Designing a minibinder against a HEPN domain protein

The surface that the binder covers is a mostly helical stretch near the target's C-terminus, where charged and amide side chains surround small hydrophobic patches and an adjoining loop carries tyrosines and an arginine. The target is a HEPN domain-containing protein, possibly one domain of it, from an unclassified member of Candidatus Micrarchaeota. All structures and effects on binding here are computed, and none is measured.

Target sequence: MDKKRIEELENAGELRRRSPDKARIRSMLEAAKRTSEYVCRLEINEESAAVVFRELYECLRQIGDALLWRSGWEPLKHTASIEALKEEVGYVDYEKLDRLRIIRNNANYRGYSVSVQNALEIKELWEKWGRRIAER

Starting binder: QRAAFSAELAEELRRFFSKHGGDPDASIRFVQAQYASAKAFFELLAELLDDGDDDDDELAYYIYIFDQLLSAMLQLLERLEERRRRQ

The predicted pose of the binder on its target:
Amino acid sequence: MDKKRIEELENAGELRRRSPDKARIRSMLEAAKRTSEYVCRLEINEESAAVVFRELYECLRQIGDALLWRSGWEPLKHTASIEALKEEVGYVDYEKLDRLRIIRNNANYRGYSVSVQNALEIKELWEKWGRRIAER
Amino acid sequence: QRAAFSAELAEELRRFFSKHGGDPDASIRFVQAQYASAKAFFELLAELLDDGDDDDDELAYYIYIFDQLLSAMLQLLERLEERRRRQ
Repeated sequence: MDKKRIEELENAGELRRRSPDKARIRSMLEAAKRTSEYVCRLEINEESAAVVFRELYECLRQIGDALLWRSGWEPLKHTASIEALKEEVGYVDYEKLDRLRIIRNNANYRGYSVSVQNALEIKELWEKWGRRIAER
Repeated sequence: QRAAFSAELAEELRRFFSKHGGDPDASIRFVQAQYASAKAFFELLAELLDDGDDDDDELAYYIYIFDQLLSAMLQLLERLEERRRRQ
């Protein structure tokens, strides 16, 4: 993420400057690894889709958080955390992530039901990108 | 079967763009522009649901439909880009 974009996000209240925190970064990455290892073993169906989606989305958001914290920035909104992944995953996969961020937000607040397709999409994105970025 | 039907639809749309669009890059840019517009409307629907005091089943249904539409448009983009690479 370039300097101009970071400044825009800070001015919009989506990022806050912070000293790097290696312990926090390690804790977030370990939580994502532990959670994803369990959740990826679950069968995805109508009953499990919401849980699988929620947990793997959180894992990816935590990877985005870790990238920002490593650069000295605290994310205050999921938009910033997901945008931190943009240069890692490419145009189409970033657009999938950003769309799924919106679905996650609605699922939290008003009883919107996450689809099996949403869970399959987020799992594919985690398997393609999540572990690789987390282990760097 | 659902996968076969979806592939047939994507191929029909690809043929349509080839016949009427001509330029593969122009077809990709056109679909990207349509995706951006549809996503802006999807974001508006999502904001309306988030701002509401009560559950709104109709609004939630439109959000679901637009989520499906956006997913299909990204799949179309992938197929158009793959087609271009093979040319």

The binder has 87 residues and lays its second and third helices against the target. Every residue numbered above 87 below belongs to the target, and all the others belong to the binder. Each mutant is compared with the parent, the best design up to that point.

1. What happens with D56->P and E78->A, both in helix 3? The pair is expected to enhance affinity, and this mutant becomes the parent. E78 lies against the target's V92 and forms a salt bridge with K96, but it also sits near the negative D93. Alanine gives up all of this, so relief of repulsion may outweigh the lost bridge. Position 56 has no lasting target contact in either form, though proline often suits the start of a helix. Either mutation could be responsible.

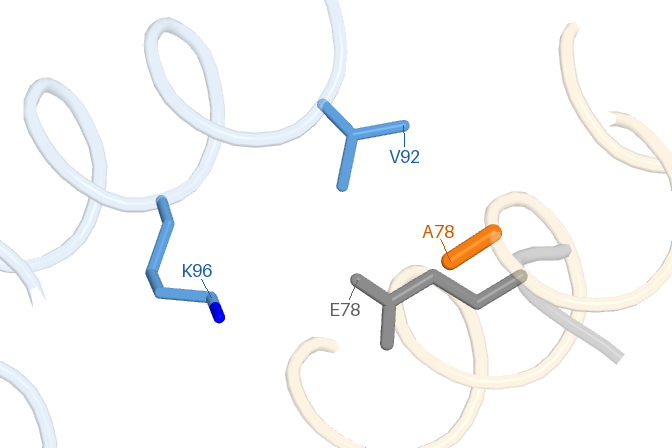
E78->A beside the target's V92 and K96, with the old side chain in gray, the new one in orange and target residues in blue. Throughout, dashed lines are the polar contacts of just the one model drawn; the description keeps to bonds found in a majority of the models.

2. How do P56->E and Q68->S, also in helix 3, fare? They are expected to reduce affinity sharply. E56 gains a salt bridge with the target's R110, but serine drops the hydrogen bond from Q68 to Q117, and the backbone bond between A46 and N106 disappears. The new charge pair evidently does not make up for these losses, or perhaps for the loss of proline's rigidity.

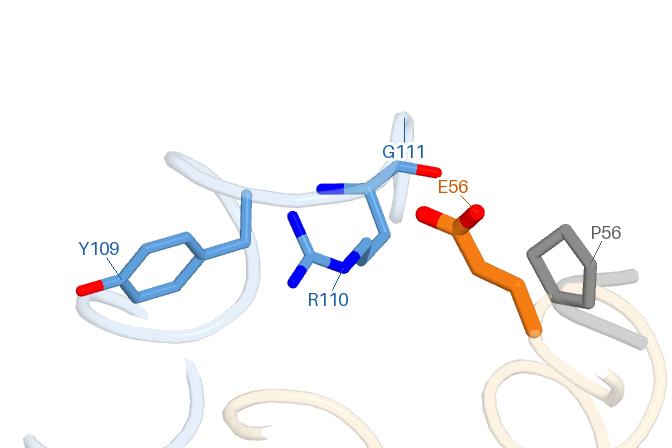
P56->E with the target's Y109, R110 and G111.

3. Suppose we combine G52->W in the loop with D67->L and L74->E in helix 3? A large drop in affinity is expected, and the mutant cannot be placed reliably on the target. In the parent, G52 has no stable contact, while D67 pairs with the target's R99, hydrogen bonds to N118 and rests on I103. Leucine cannot supply those polar interactions. L74 lies along E95 and K96, where glutamate would bring mixed attraction and repulsion. Without a reliable structure, these explanations remain guesses.

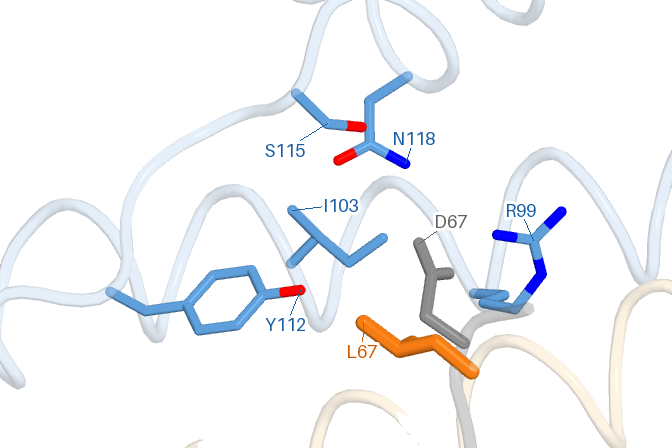
D67->L with the target's R99, I103, Y112, S115 and N118.

4. What about A4->T in helix 1 with Q32->K in helix 2? This mutant is expected to enhance affinity and takes over as the parent. Position 4 stays out of the interface. Lysine, like glutamine before it, leans on the target's Y91, and its long carbon chain may suit the ring. L77 now settles against Y91 and V92, which could account for the gain, although neither mutation is isolated. The Q68 bond to Q117 is lost, so it appears dispensable.

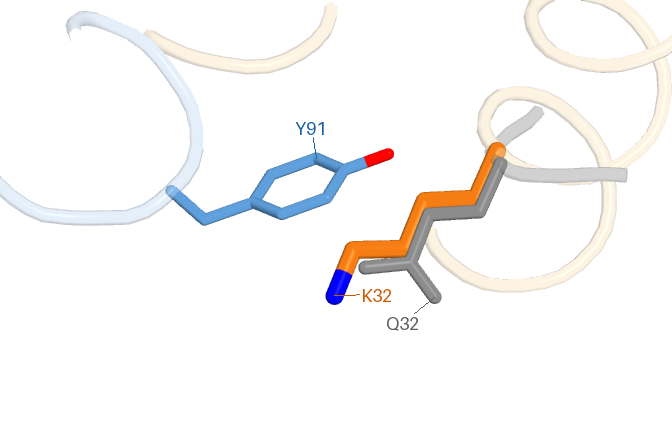
Q32->K next to the target's Y91.

5. Where do L49->K in helix 2 and A60->R and L74->V in helix 3 take us? Together they are expected to reduce affinity greatly. L49 nestles against the target's N106 and R110, whereas lysine only grazes the similarly charged R110. R60 keeps the Y112 contact and bonds to the R110 backbone, while V74 trades K96 for V92. Elsewhere E43 pairs with R101, but F42 leaves R99, L77 leaves V92 and A46 loses its bond to N106. The added polar contacts seem a poor exchange for the packing.

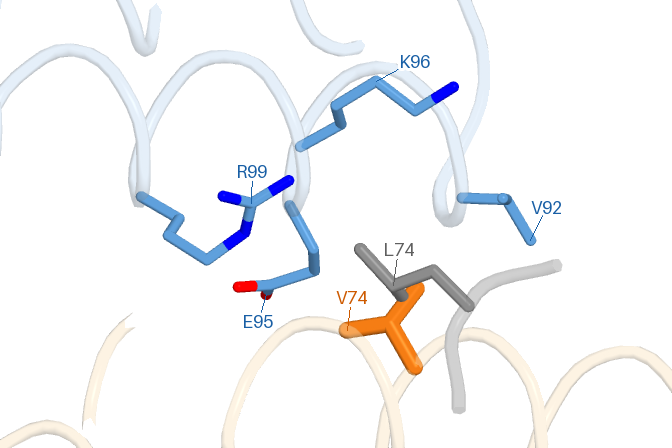
L74->V with the target's V92, E95, K96 and R99.

6. What follows from E43->I, A46->S and D50->E, all along helix 2? The set is expected to enhance affinity and is carried forward in the new parent. Isoleucine keeps the contact with the target's I102 while removing a negative charge near D98. S46 hydrogen bonds to N106, which alanine did through its backbone. The longer E50 abandons a salt bridge and backbone bond with R110 to hydrogen bond with N105 and lie on Y109. L49 also shifts from R110 to Y109 and Y112. These changes plausibly outweigh a new closeness between D67 and the negative E121, but the credit cannot be divided.

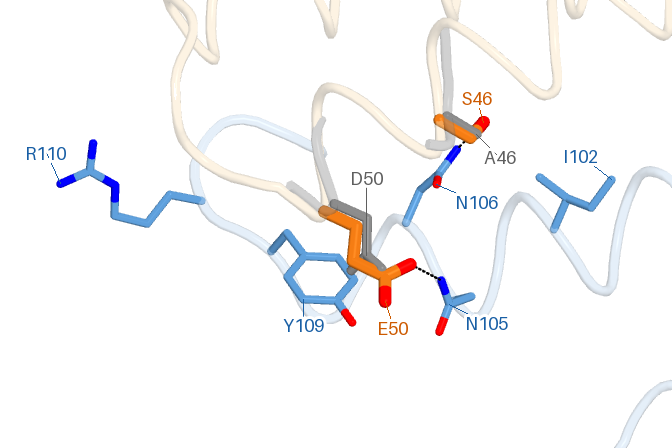
D50->E and A46->S with the target's I102, N105, N106, Y109 and R110.

7. Do D53->E in the loop and Y64->D in helix 3 matter? Expected affinity is about unchanged, so the parent stays. Position 53 holds no persistent contact with either acid, and Y64 only brushes the target's S115, so aspartate probably has little to lose.

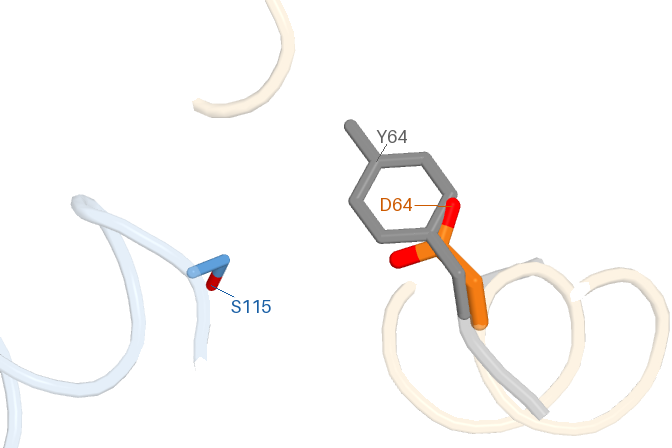
Y64->D near the target's S115.

8. And if D53->E comes with R14->Q in helix 1 and L70->M in helix 3? No real change in affinity is expected. Positions 14 and 53 remain clear of the target. Methionine rests on the target's R99 as leucine does, suggesting that either can cover the nonpolar part of that arginine.

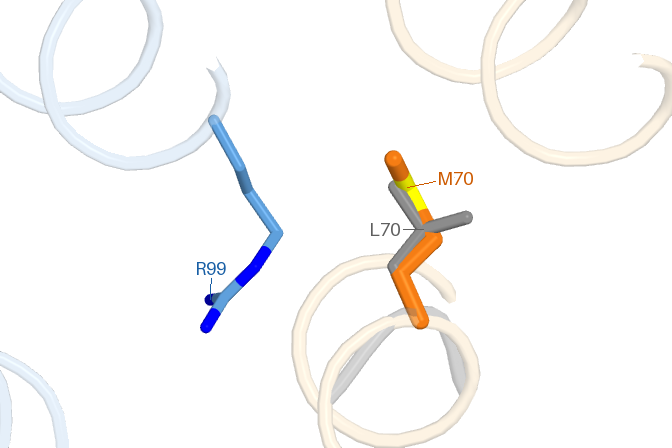
L70->M against the target's R99.

9. What is the effect of F42->L and E50->Q in helix 2? Affinity is expected to be reduced. The F42 ring spans the target's R99, I102 and I103, but the smaller leucine reaches only I102. Q50 stays on Y109 without the bond to N105, and L49 slips off Y112. Both mutations thin the interface, and either could explain the decline.

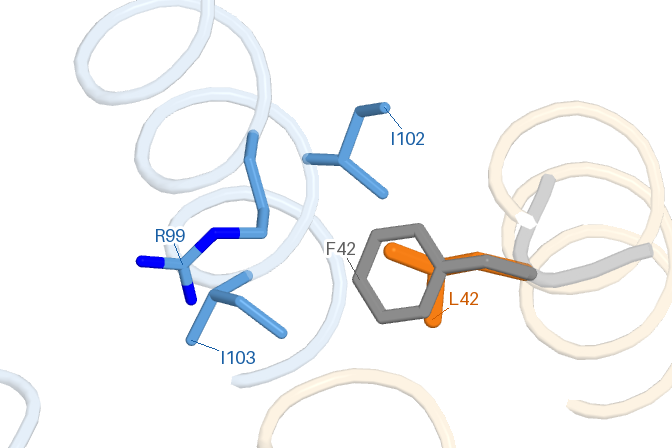
F42->L with the target's R99, I102 and I103.

10. How does the binder respond to E50->D in helix 2 with A60->Q and L77->A in helix 3? A steep reduction in affinity is expected. D50 returns to its salt bridge with the target's R110, and L49 follows it, leaving Y109 and Y112. Alanine at 77 no longer reaches Y91 or V92. Q60 keeps Y112 and adds a bond to the S113 backbone, but that apparently cannot offset lost packing at both ends of the site.

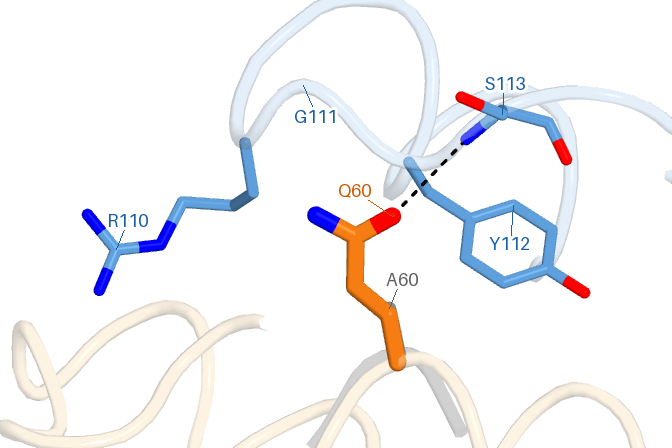
A60->Q with the target's R110, G111, Y112 and S113.

11. What if S46->F in helix 2 is paired with L70->M in helix 3? We expect this pair to reduce affinity. M70 still lies on the target's R99 and was tolerated in mutant 8, which points to F46. The ring replaces the hydrogen bond to N106 with packing on I102 and N106, and gains a backbone bond to R110. Meanwhile F42 loses R99, I102 and I103, as though the newcomer crowds it out.

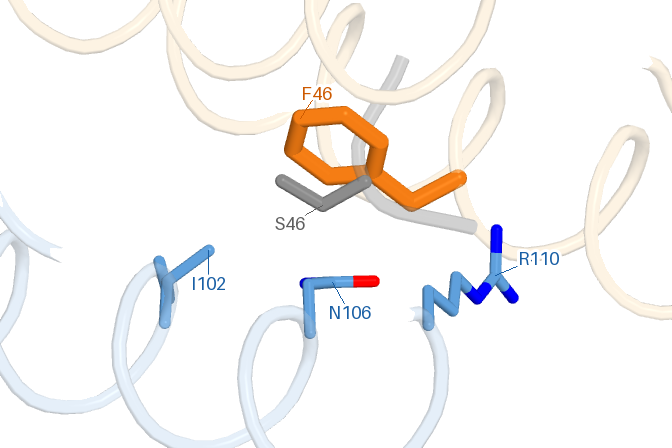
S46->F with the target's I102, N106 and R110.

12. What comes of E50->W in helix 2 with P56->L and D67->W in helix 3? The mutant is expected to reduce affinity severely, and no dependable binding arrangement emerges. Tryptophan cannot reproduce the acidic groups that link E50 to the target's N105 and D67 to R99 and N118, and its bulk may obstruct both sites. P56 only skims R110 and G111, so leucine there would more likely act through the binder's shape.

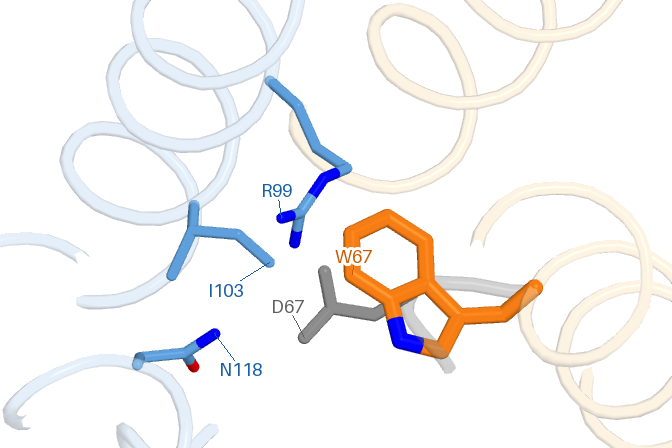
D67->W laid onto the parent's pose, with the target's R99, I103 and N118.

13. How about K32->V in helix 2 and I63->F in helix 3? Reduced affinity is the expectation. Valine still meets the target's Y91. F63 extends beyond isoleucine's partner, Y112, to I102, I103 and N106, and T4 and S6 pick up bonds to Q117. However, L49 loses Y109 and Y112, and E50 loses N105. The ring may gain its contacts at the expense of its neighbours.

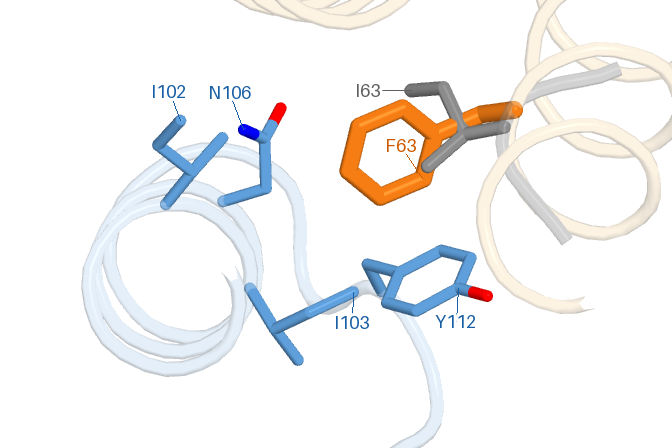
I63->F with the target's I102, I103, N106 and Y112.

14. What do L70->I and E81->R in helix 3 do? They leave expected affinity essentially level. Isoleucine also covers the target's R99. R81 lies on Y91, where glutamate only flanks Y91 and V92, and D67 is no longer close to E121. These plausible gains bring no clear benefit, and the parent is kept.

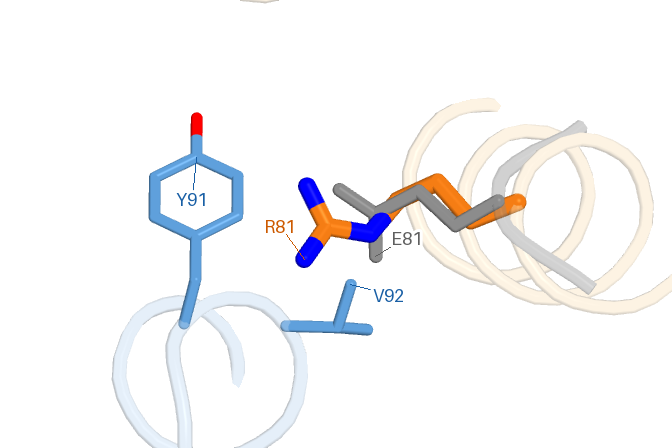
E81->R near the target's Y91 and V92.

15. Is there an effect from D57->N and Q68->Y in helix 3? Affinity is expected to hold roughly steady. Position 57 just grazes the target's G111 either way, and tyrosine at 68 loses a faint touch on Q117. Y64 gains packing on Y112 and a bond to the S113 backbone, without evident reward.

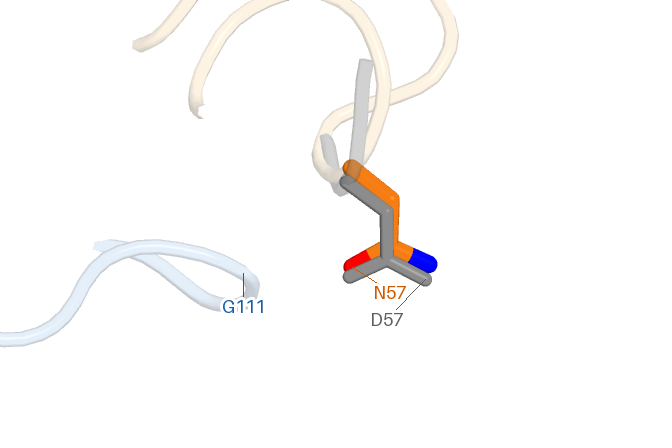
D57->N near the target's G111.

16. What happens with D57->L and I63->L in the same helix? These mutations are expected to reduce affinity. L57 loses a marginal contact with the target's G111, and L63 still rests on Y112. D67 moves away from E121, but the E50 bond to N105 goes. That loss may matter, though the local contacts explain little.

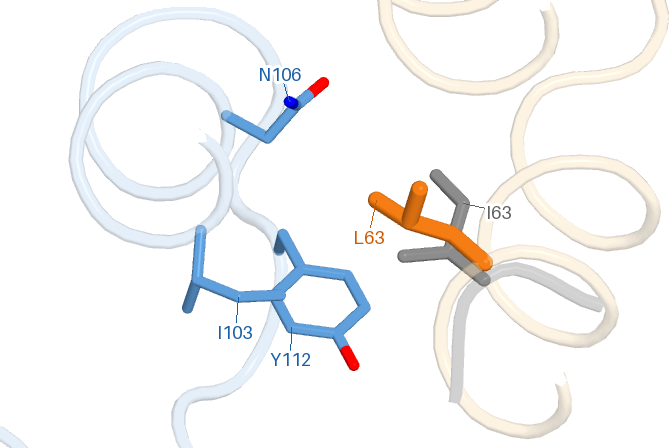
I63->L with the target's I103, N106 and Y112.

17. How do L49->V in helix 2 and D67->E and L77->N in helix 3 perform? Affinity is expected to fall heavily, with the binder's placement left uncertain. Valine shortens the side chain that covers the target's N106, Y109 and Y112, and asparagine puts a polar group by Y91 and V92. E67 keeps its charge but may overshoot R99 and N118 or approach E121. Any of these could contribute.

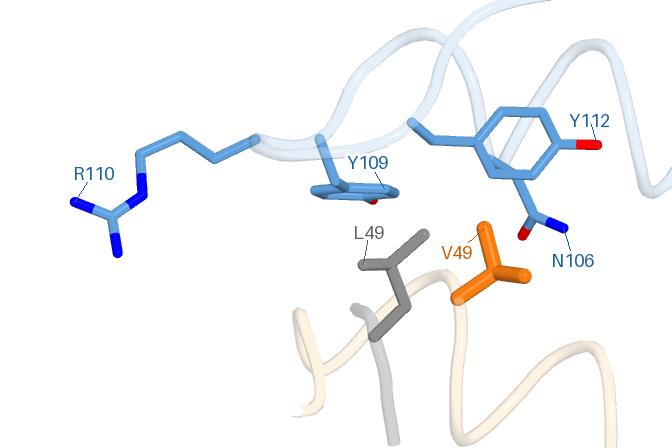
L49->V laid onto the parent's pose, with the target's N106, Y109, R110 and Y112.

18. What about L49->I in helix 2 with I63->D in helix 3? A marked reduction in affinity is expected. I49 keeps the target's Y112 but exchanges N106 and Y109 for packing and a backbone bond at R110. D63 leaves Y112 to hydrogen bond with N106, while F42 loses R99 and S71 loses its bond to E121. A charge in this nonpolar cluster, with altered branching beside it, probably unsettles the wider interface.

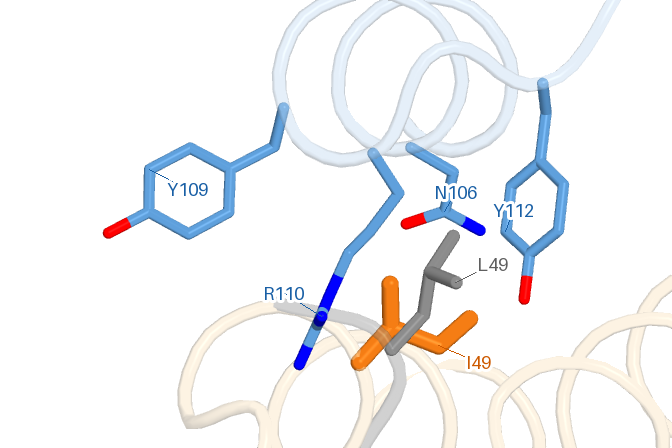
L49->I with the target's N106, Y109, R110 and Y112.

The best design overall is mutant 6, carrying A4->T, Q32->K, E43->I, A46->S, D50->E, D56->P and E78->A. Its modelled interface is confident, and it is expected to enhance affinity greatly over the starting binder.

Final binder: QRATFSAELAEELRRFFSKHGGDPDASIRFVKAQYASAKAFFILLSELLEDGDDDPDELAYYIYIFDQLLSAMLQLLARLEERRRRQ

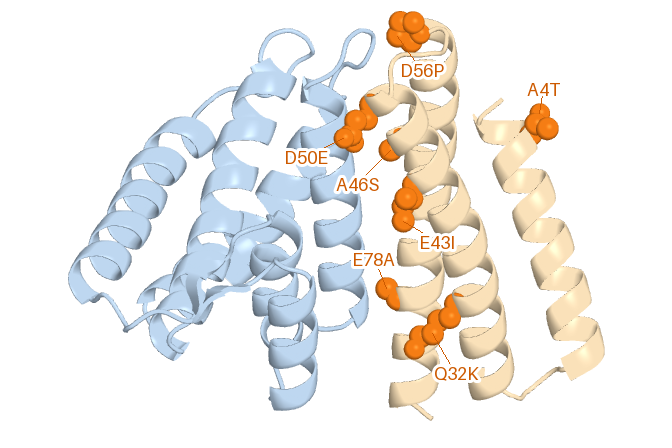
The whole final complex, with the target in pale blue, the binder in pale orange and side chains that differ from the start as orange spheres.

What does this target want from a binder? The predictions favor a hydrophobic centre, with F42 across the target's R99, I102 and I103, and I43 on I102. They favor L49 and I63 against Y112, and L74 and L77 toward E95, K96, Y91 and V92. Position 70 accepts leucine, isoleucine or methionine.

Around that packing, the preferred polar residues are a small S46 for the target's N106, E50 for N105, and D67 for R99 and N118. Y35 and K39 engage E95, K39 also pairs with D98, and S71 bonds to E121, though none of these is mutated. Peripheral positions such as 53 and 64 appear more forgiving.

The predictions argue against bulky rings at 46 or 63, charges at 49 or 63, shorter side chains at 42 or 77, and replacing D67. Acids near the target's D93 and D98 also look unhelpful, as does reaching for R110 at the cost of Y109 and Y112. Because the mutations come in groups, these preferences are inferences from the overall pattern.